The target is methylated-DNA--protein-cysteine methyltransferase from Carnobacterium.

Target sequence: MLINSPIGFLHILEDQQGITNIIFVNEEEALAIKKVTTGPFGKQLALELERYFSGELKKFTVPLSLQVGTPFQQHVWQALQNVPYGSTQSYADIAVAIENPKAVRAIGQANRNNPLPIVIPCHRIIGKNGSMTGYSGASEIGIAKKRYLLALEKNNCVSAR

Starting antibody Fv (chains numbered sequentially; H: marks heavy, L: light, and target residues take no prefix): VH: EVQLVQSGAELKKPGESLKISCKASGYSFTSYYIVWVRQMPGEGLEWMGSIYPDDSDTRYSLSFEGRVTFSVDKSTTTAYLQWSSLKVSDSAIYYCARPHGPASFEQGLAPWGQGTLVTVSS VL: DIVMTQSPSSLSASVGDRVTITCRASQSVGRLLNWYQQKPGKAPKVLIYAASILRSGIPSRFSGSGSGSHFTLTISSLQPEDFATYYCQENKVPPSLTFGQGTKVEIK

A model of the two together, with the target as the first chain:
């Protein structure tokens, strides 16, 4: 499944239980993917992403299938799903949430290896002083995507009164 | 263009130290893992480990842990593979490679360096 | 750790032949399986990722299939430039990864 989004093309993978991966691809790679058939979870996620990027959807409901990562990494990714739309938390906040307050560096590494960006909200985790860099990577392109997602959520969260 | 350029071939004796380099260019060096891969003569590809240049977080394959050291120099965008004491069995071609996407291994490793031939003989 | 086993270890084929290579994982890797081609004296090149997705610029005669622990690479009509060694590689636990032992495709 291929999705065009404001932060680039997304290649969506799924299994019989849910969405397994969201992969950023460039335009050339996107052309090669158009022939791939779409399953029911990919179709659901496409609709939810459209509503998310329009500011309408605040919470994803598509089933996820975590097929990658260690048990620790999966625990971190599950905890990330509890970070509210339009909010941010620190890596230390996640360390407390998973009852492992000494694991801040390892949480940053797990956040960097998130197989389901956007849906598992790794973009909502920021550094101790509000830094966009740190444990989640430092690429200019990655930071721009993170800023875009945070700005989208901030601008649409206020209307929830 | 994204490139990985490795240092030249090495001829060494058992017990000598060695440090080979992988110079990265054309992309944000700190945002992508560097992966080291060994290929012994006539054999397959072996993952040695991965390093994340931003914080030097390193994962070694069990087969290579304690036998080699990975490091990076962010100011020169260069990754290093290092032995403290070479063995004849270290004779191989050593590749550096980068995942296609930042923090993403799903699309495989591209680009690769050209490889560094290391020959260890007495 | 995950063990990746390819079959066959080598094969001989003629130009125009259909070639099938299999890769077996010791545990399920879902669809996180890549295929590489390596020619003598050259670095490996990615052919296929996510079990079945063709990398940009790779000829359509290459195809991949499978999920879980059983995967296949197929070359529908072997060309002279396809004589090479082929590797599967899994990505279940990044940044760790494992290659299969390789399959050498030789001219008959």
């Amino acid at each position: 499944m291929l999705i065009n989004s404001p932060i680039g093309f997304l290649h969506i993978l799924e299994d019989q239980q849910g969405i397994t991966n969201i992969i950023f691809v460039n335009e050339e790679e996107a052309l090669a993917i158009k022939k791939v058939t779409t399953g029911p979870f990919g179709k659901q996620l496409a609709l939810e992403l459209e509503r998310y990027f329009s500011g309408e959807l605040k919470k994803f409901t598509v089933p996820l299938s975590l097929q990658v990562g260690t048990p620790f990494q999966q625990h971190v990714w599950q905890a990330l799903q509890n970070v509210p739309y339009g909010s941010t938390q620190s890596y230390a906040d996640i360390a407390v949430a998973i009852e492992n307050p000494k694991a801040v560096r390892a949480i940053g590494q797990a956040n960097r290896n998130n197989p389901l960006p956007i849906v598992i909200p790794c973009h909502r985790i920021i550094g101790k002083n509000g830094s966009m860099t740190g444990y989640s990577g430092a690429s200019e392109i990655g930071i721009a995507k993170k800023r875009y997602l945070l700005a989208l959520e901030k601008n649409n969260c206020v209307s929830a009164r | 263009e994204v490139q990985l350029v490795q240092s030249g071939a090495e001829l060494k004796k058992p017990g000598e130290s060695l440090k080979i380099s992988c110079k990265a260019s054309g992309y944000s060096f700190t945002s992508y893992y560097i992966v080291w891969v060994r290929q012994m003569p006539g054999e397959g590809l072996e993952w040695m480990g991965s390093i994340y240049p931003d914080d030097s977080d390193t994962r070694y394959s069990l087969s290579f842990e304690g036998r080699v050291t990975f490091s990076v120099d962010k100011s020169t965008t260069t990754a290093y593979l290092q032995w403290s004491s070479l063995k004849v069995s270290d004779s191989a071609i050593y590749y550096c490679a980068r995942p296609h996407g930042p923090a993403s291994f799903e699309q495989g490793l591209a680009p690769w360096g050209q490889g560094t031939l290391v020959t260890v003989s007495s | 750790d995950i063990v990746m086993t390819q079959s066959p270890s080598s094969l001989s084929a003629s130009v125009g032949d259909r070639v099938t290579i299999t890769c077996r994982a010791s545990q399920s890797v879902g669809r996180l399986l890549n295929w590489y081609q390596q020619k003598p004296g050259k670095a490996p090149k990615v052919l296929i990722y996510a079990a079945s997705i063709l990398r940009s610029g790779i000829p359509s005669r290459f195809s991949g299939s499978g999920s879980g622990s059983h995967f296949t690479l197929t070359i529908s009509s072997l060309q002279p430039e396809d004589f090479a060694t082929y590797y599967c590689q899994e990505n279940k636990v990044p940044p760790s990864l494992t290659f299969g032992q390789g399959t050498k495709v030789e001219i008959k």

Every structure and outcome here is computed rather than measured, with each effect judged by comparing predicted interfaces.

## Round 1: H:Y33R and L:N91D

How do H:Y33R and L:N91D change affinity for the target?

Result: They are predicted to lower it sharply. In the starting design, our reference, H:Tyr33 in CDR-H1 hydrogen-bonds to the target's Arg112 and Asn113, while L:Asn91 in CDR-L3 makes no lasting contact. The variant cannot be placed reliably on the target. An arginine facing Arg112 may be repelled, though either mutation could be responsible.

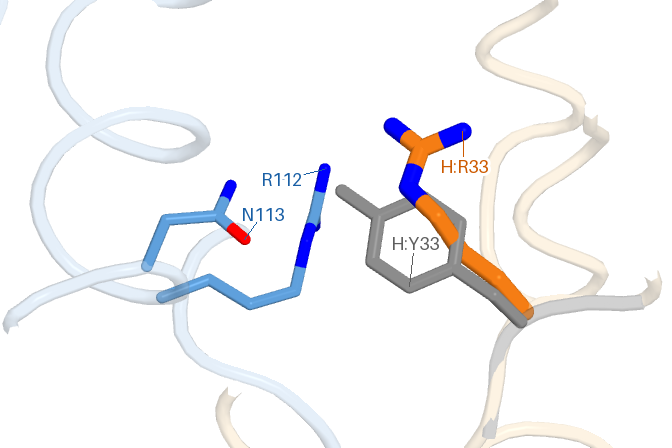
H:Y33R laid onto the earlier design's pose, with the old side chain in gray, the new one in orange and target Arg112 and Asn113 in blue. Each close-up shows one of several predicted models, with close polar atoms joined by dashes; the text counts only contacts that most of the models share.

## Round 2: H:E106L and L:K92A

If we swap in H:E106L and L:K92A, does the binder hold on any differently?

Result: Yes, its predicted hold is far weaker. In the reference, H:Glu106 in CDR-H3 rests against Ile23, and L:Lys92 in CDR-L3 shares a backbone-to-backbone hydrogen bond with Gly69. No dependable binding arrangement emerges for the variant. Leucine could still pack and alanine keeps its backbone, so these contacts do not explain the loss.

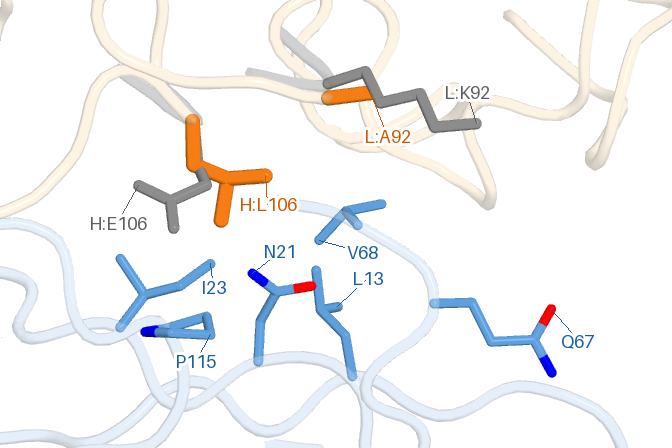
L:K92A and H:E106L, with target residues including Asn21, Ile23, Gln67 and Val68.

## Round 3: H:Y33N

Does H:Y33N gain or lose affinity compared with the reference?

Result: It loses a great deal of predicted affinity. This mutation alone leaves the binder's position uncertain. Asparagine can form hydrogen bonds, but it is probably too short to reach Arg112 and Asn113 as tyrosine does, and it has no ring to fill the space.

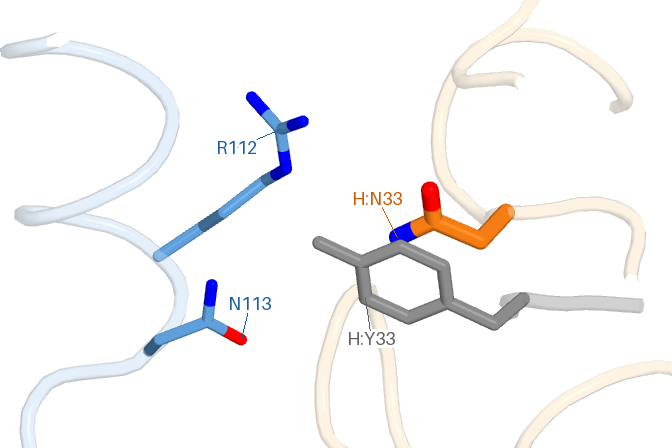
H:Y33N beside target Arg112 and Asn113.

## Round 4: H:E106I and L:G30S

Do H:E106I and L:G30S weaken or strengthen the binder's grip?

Result: They strengthen the modelled grip, and this variant becomes the reference. Where glutamate lay against Ile23, H:Ile106 meets both Ile23 and Asn21. In CDR-L1, L:Ser30 grazes Gln67, whereas glycine had no regular partner. The salt bridge from L:Arg55 to Glu29 disappears.

A branched hydrocarbon plausibly suits Ile23 better than a charged side chain does. However, neither mutation is tested alone, and the similarly greasy leucine belonged to a losing pair in round 2.

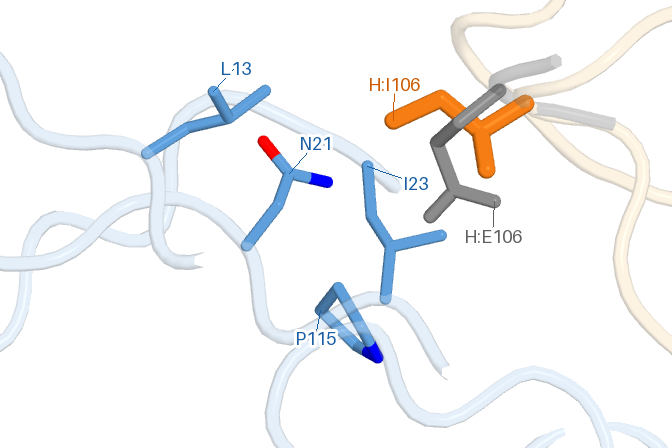
H:E106I among target Leu13, Asn21, Ile23 and Pro115.

## Round 5: H:Y33W and L:R31N

What do H:Y33W and L:R31N do to affinity?

Result: They are expected to reduce it greatly. In the reference, H:Tyr33 leans on Arg112 as well as making its hydrogen bonds, and L:Arg31 in CDR-L1 hydrogen-bonds to the backbone of Glu14. The variant finds no convincing fit. Tryptophan is aromatic but bulkier and lacks tyrosine's hydroxyl, which may matter, although the light-chain mutation could also contribute.

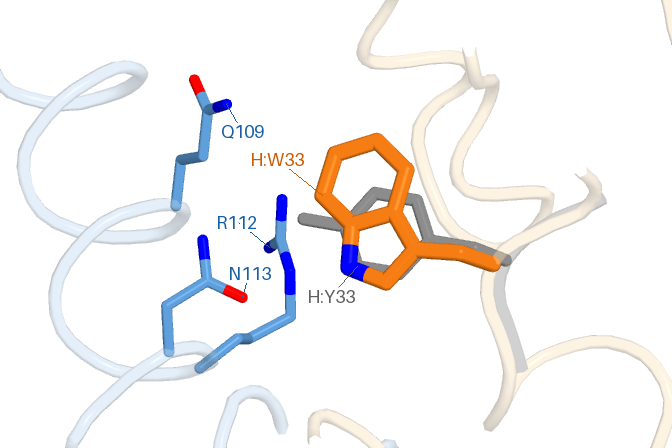
H:Y33W near target Gln109, Arg112 and Asn113.

## Round 6: H:Y33K and H:Y52G

With H:Y33K and H:Y52G in place, does the binder's hold change?

Result: Yes, it loses much of its computed hold. H:Tyr33 and H:Tyr52, the latter in CDR-H2, both press against Arg112 in the reference, and without them the complex is poorly defined. Removing these rings while adding a positive charge probably makes the site inhospitable to the target's arginine.

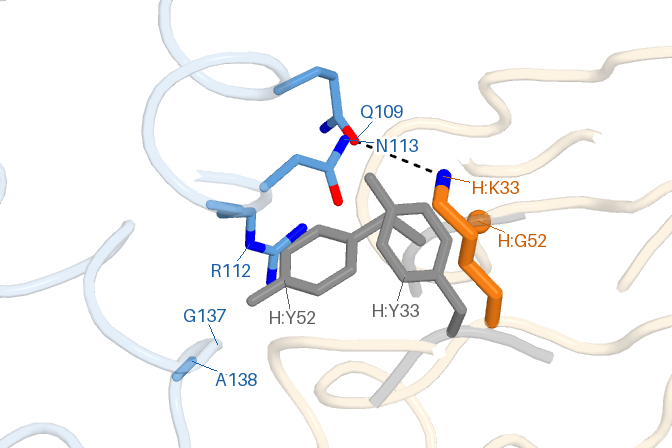
H:Y33K and H:Y52G, with target residues including Arg112, Asn113 and Ala138.

## Round 7: L:P95V

Is affinity gained or lost with L:P95V?

Result: Predicted affinity is lost. L:Pro95 in CDR-L3 only brushes Gln109, and valine brushes Asn113 instead. Elsewhere, L:Tyr49 gains a hydrogen bond to His11, but H:Ser28 no longer rests on Ser139, H:Tyr33 stops packing against Arg112, and H:Asp55 loses a backbone hydrogen bond with Arg105. Proline's rigidity may help hold the loop in a shape that seats the neighbouring heavy chain.

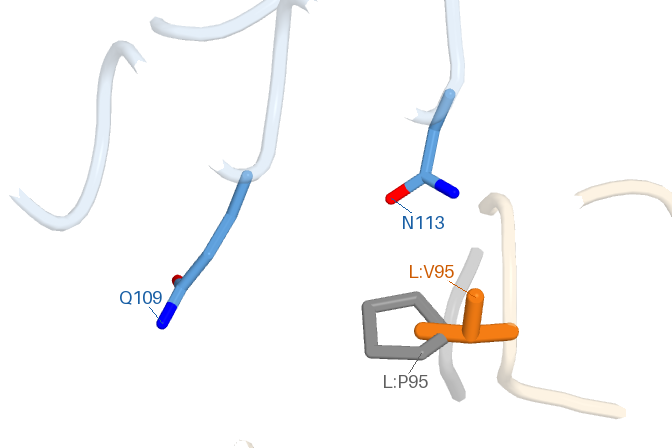
L:P95V with target Gln109 and Asn113.

## Round 8: H:Y52N

Does H:Y52N tighten or loosen the grip?

Result: It loosens the predicted grip drastically. Tyrosine lies against Arg112, whereas the asparagine variant has no trustworthy placement. A short polar side chain probably offers too little surface to support the long arginine.

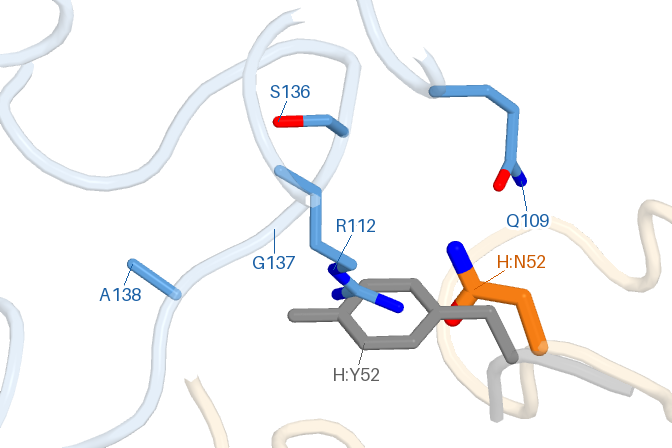
H:Y52N near target Gln109, Arg112 and Ser136 through Ala138.

## Round 9: H:T30G and L:Y49S

How does affinity respond to H:T30G and L:Y49S?

Result: It is predicted to fall. H:Thr30 in CDR-H1 lightly touches Ala138, and the framework residue L:Tyr49 skims His11 and Ile33. Neither smaller replacement keeps a consistent contact, and the return of the L:Arg55 salt bridge to Glu29 does not compensate. Faint contacts may add up, or glycine may make its loop too flexible.

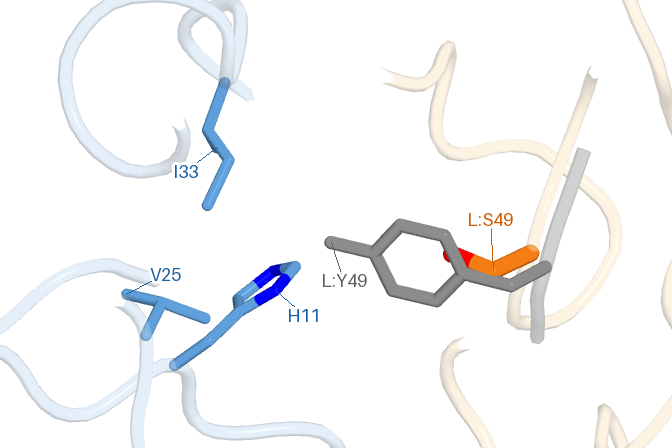
L:Y49S with target His11, Val25 and Ile33.

## Round 10: H:Y33R and H:A103I

If we introduce H:Y33R and H:A103I, does the binder hold on differently?

Result: Yes, it is expected to hold on far less well. H:Tyr33 and the CDR-H3 residue H:Ala103 both sit against Arg112 in the reference, while the variant has no clear binding mode. Charge repulsion and crowding by isoleucine are both plausible, and this pair cannot separate them.

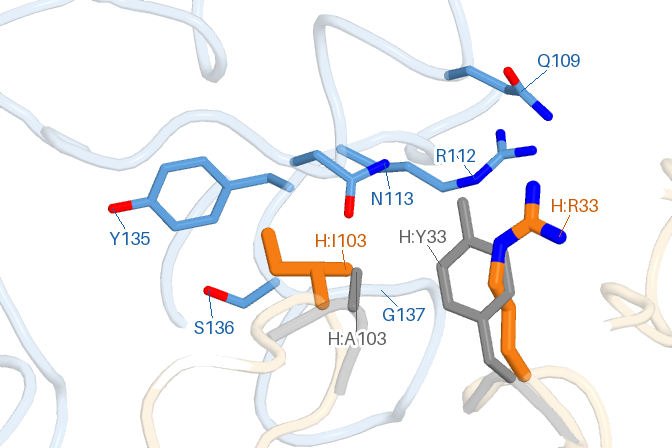
H:A103I and H:Y33R laid onto the earlier design's pose, with target residues including Arg112, Asn113 and Tyr135.

## Round 11: L:R31H

Compared with the reference, does L:R31H gain or lose affinity?

Result: It gains predicted affinity and becomes the reference. Arginine reached the backbone of Glu14, but histidine settles against Thr20 and hydrogen-bonds to Asn21. L:Lys92 also picks up a hydrogen bond to the backbone of Gln67. The gain belongs to this one mutation, likely because a compact polar ring can both pack and bond along the target's strand.

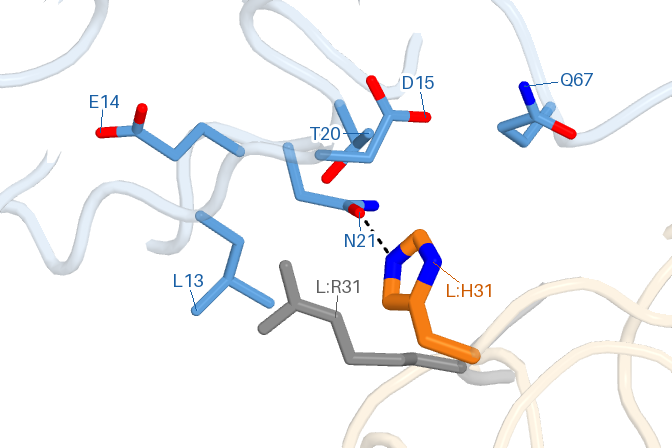
L:R31H among target residues including Glu14, Thr20, Asn21 and Gln67.

## Round 12: H:H100S and H:A103S

Do H:H100S and H:A103S strengthen or weaken the grip?

Result: Neither; the computed grip is essentially unchanged, and the reference stays. In CDR-H3, H:His100 touches and hydrogen-bonds to Glu29, contacts that serine gives up. H:Ser103 only grazes Arg112 and Asn113, where alanine packed against Arg112. Meanwhile, L:His31 gains contact with Gln67. Either the bond to Glu29 contributes little or the other shifts offset its loss.

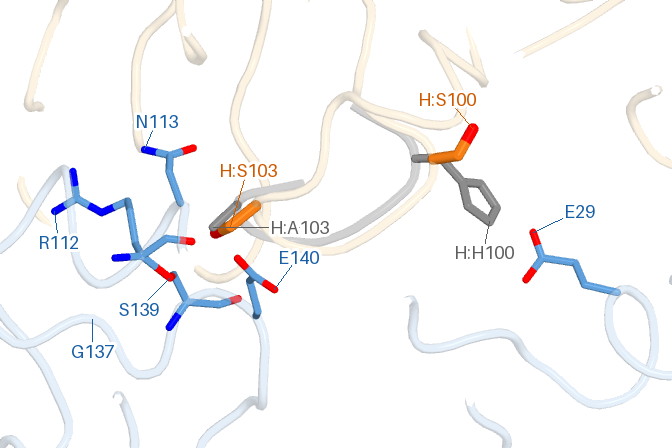
H:A103S and H:H100S, with target residues including Glu29, Arg112 and Asn113.

## Round 13: H:Y52M and L:V93Y

How do H:Y52M and L:V93Y affect affinity?

Result: They are predicted to raise it, and both enter the reference. H:Met52 lies against Arg112 as tyrosine did. In CDR-L3, L:Tyr93 rests on Gly69 and Thr70, where valine only skimmed those residues and Gln73. H:Asp57 loses its salt bridge to Arg112.

Methionine's long side chain may preserve packing that asparagine and glycine cannot, while the new tyrosine may cover the target loop more fully. How the credit divides is unknown.

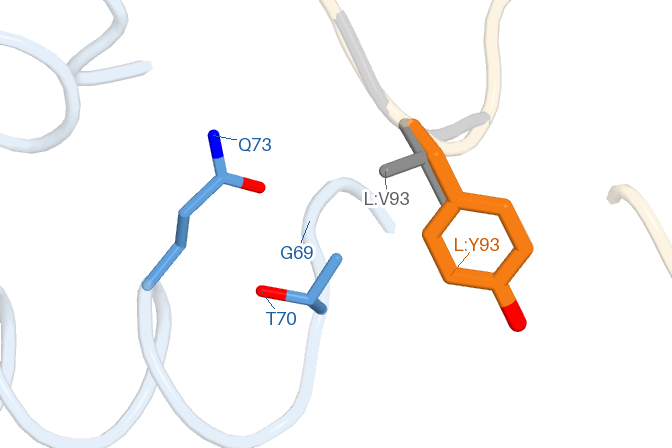
L:V93Y beside target Gly69, Thr70 and Gln73.

## Round 14: H:S104N and L:I53L

Does swapping in H:S104N and L:I53L alter the binder's hold?

Result: Not really; the predicted hold is about the same, and neither mutation is kept. In CDR-H3, H:Asn104 just reaches Ile23 and Glu140, where serine had no stable contact. In CDR-L2, L:Leu53 keeps isoleucine's packing with Leu13 but not with His11. Elsewhere, L:Tyr49 hydrogen-bonds to His11, H:Met52 meets Ala138, and H:Asp57 regains its bridge to Arg112. These extra contacts bring no clear benefit.

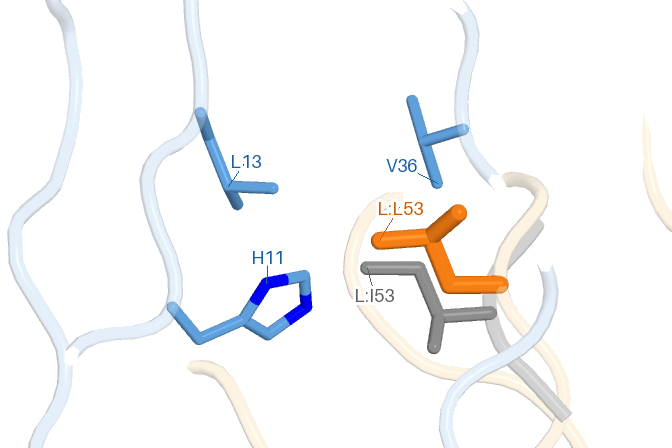
L:I53L with target His11, Leu13 and Val36.

## Round 15: L:H31K and L:Y93V

Does the variant with L:H31K and L:Y93V gain or lose affinity?

Result: It suffers a large predicted loss, so the reference stands. L:Lys31 keeps neither histidine's packing with Thr20 nor its bond to Asn21, whereas L:Val93 still lies against Gly69 and Thr70. The H:Asp57 bridge to Arg112 returns, and H:Asp55 loses its backbone bond with Arg105. The contacts point toward lysine as the main cause, though it is not tested alone.

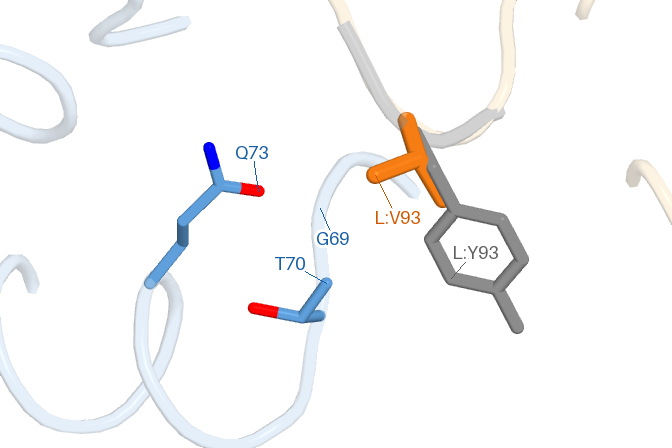
L:Y93V beside target Gly69, Thr70 and Gln73.

## The best design

The round 13 variant is the best overall, carrying H:Y52M, H:E106I, L:G30S, L:R31H and L:V93Y. Its interface is modelled with confidence, and it is predicted to bind far better than the starting design.

Final sequence: VH: EVQLVQSGAELKKPGESLKISCKASGYSFTSYYIVWVRQMPGEGLEWMGSIMPDDSDTRYSLSFEGRVTFSVDKSTTTAYLQWSSLKVSDSAIYYCARPHGPASFIQGLAPWGQGTLVTVSS VL: DIVMTQSPSSLSASVGDRVTITCRASQSVSHLLNWYQQKPGKAPKVLIYAASILRSGIPSRFSGSGSGSHFTLTISSLQPEDFATYYCQENKYPPSLTFGQGTKVEIK

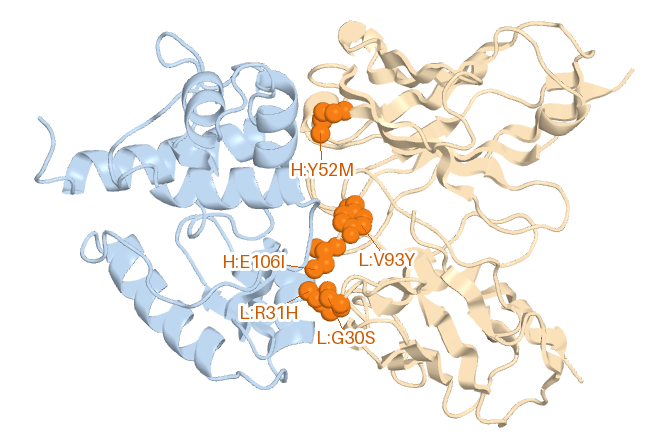
The whole final complex, with the target in pale blue, the binder in pale orange and side chains that differ from the start as orange spheres.

## What this target wants

The predictions favor a snug setting for Arg112 and Asn113. That means tyrosine at H:33 to pack and hydrogen-bond, a substantial packing side chain such as methionine or tyrosine at H:52, and probably a small residue at H:103. H:Asp55 and H:Asp57 supply negative charge for Arg112 and Arg105, although neither is varied.

Along the strand from Thr20 to Ile23, they favor histidine at L:31, the only gain traced to a single mutation. Isoleucine at H:106 appears to suit the same strand, while serine at L:30 and tyrosine at L:93 meet the loop from Gln67 to Thr70. Each of these three is supported only as part of a pair.

The predictions argue against replacing H:Tyr33, putting a short side chain at H:52, or trading L:Pro95 for valine. With less certainty, they also discourage lysine at L:31, trimming H:Thr30 and L:Tyr49 together, and combining H:E106L with L:K92A. Salt bridges come and go without tracking the outcome, so close packing and well-placed hydrogen bonds look like the better guide for this target.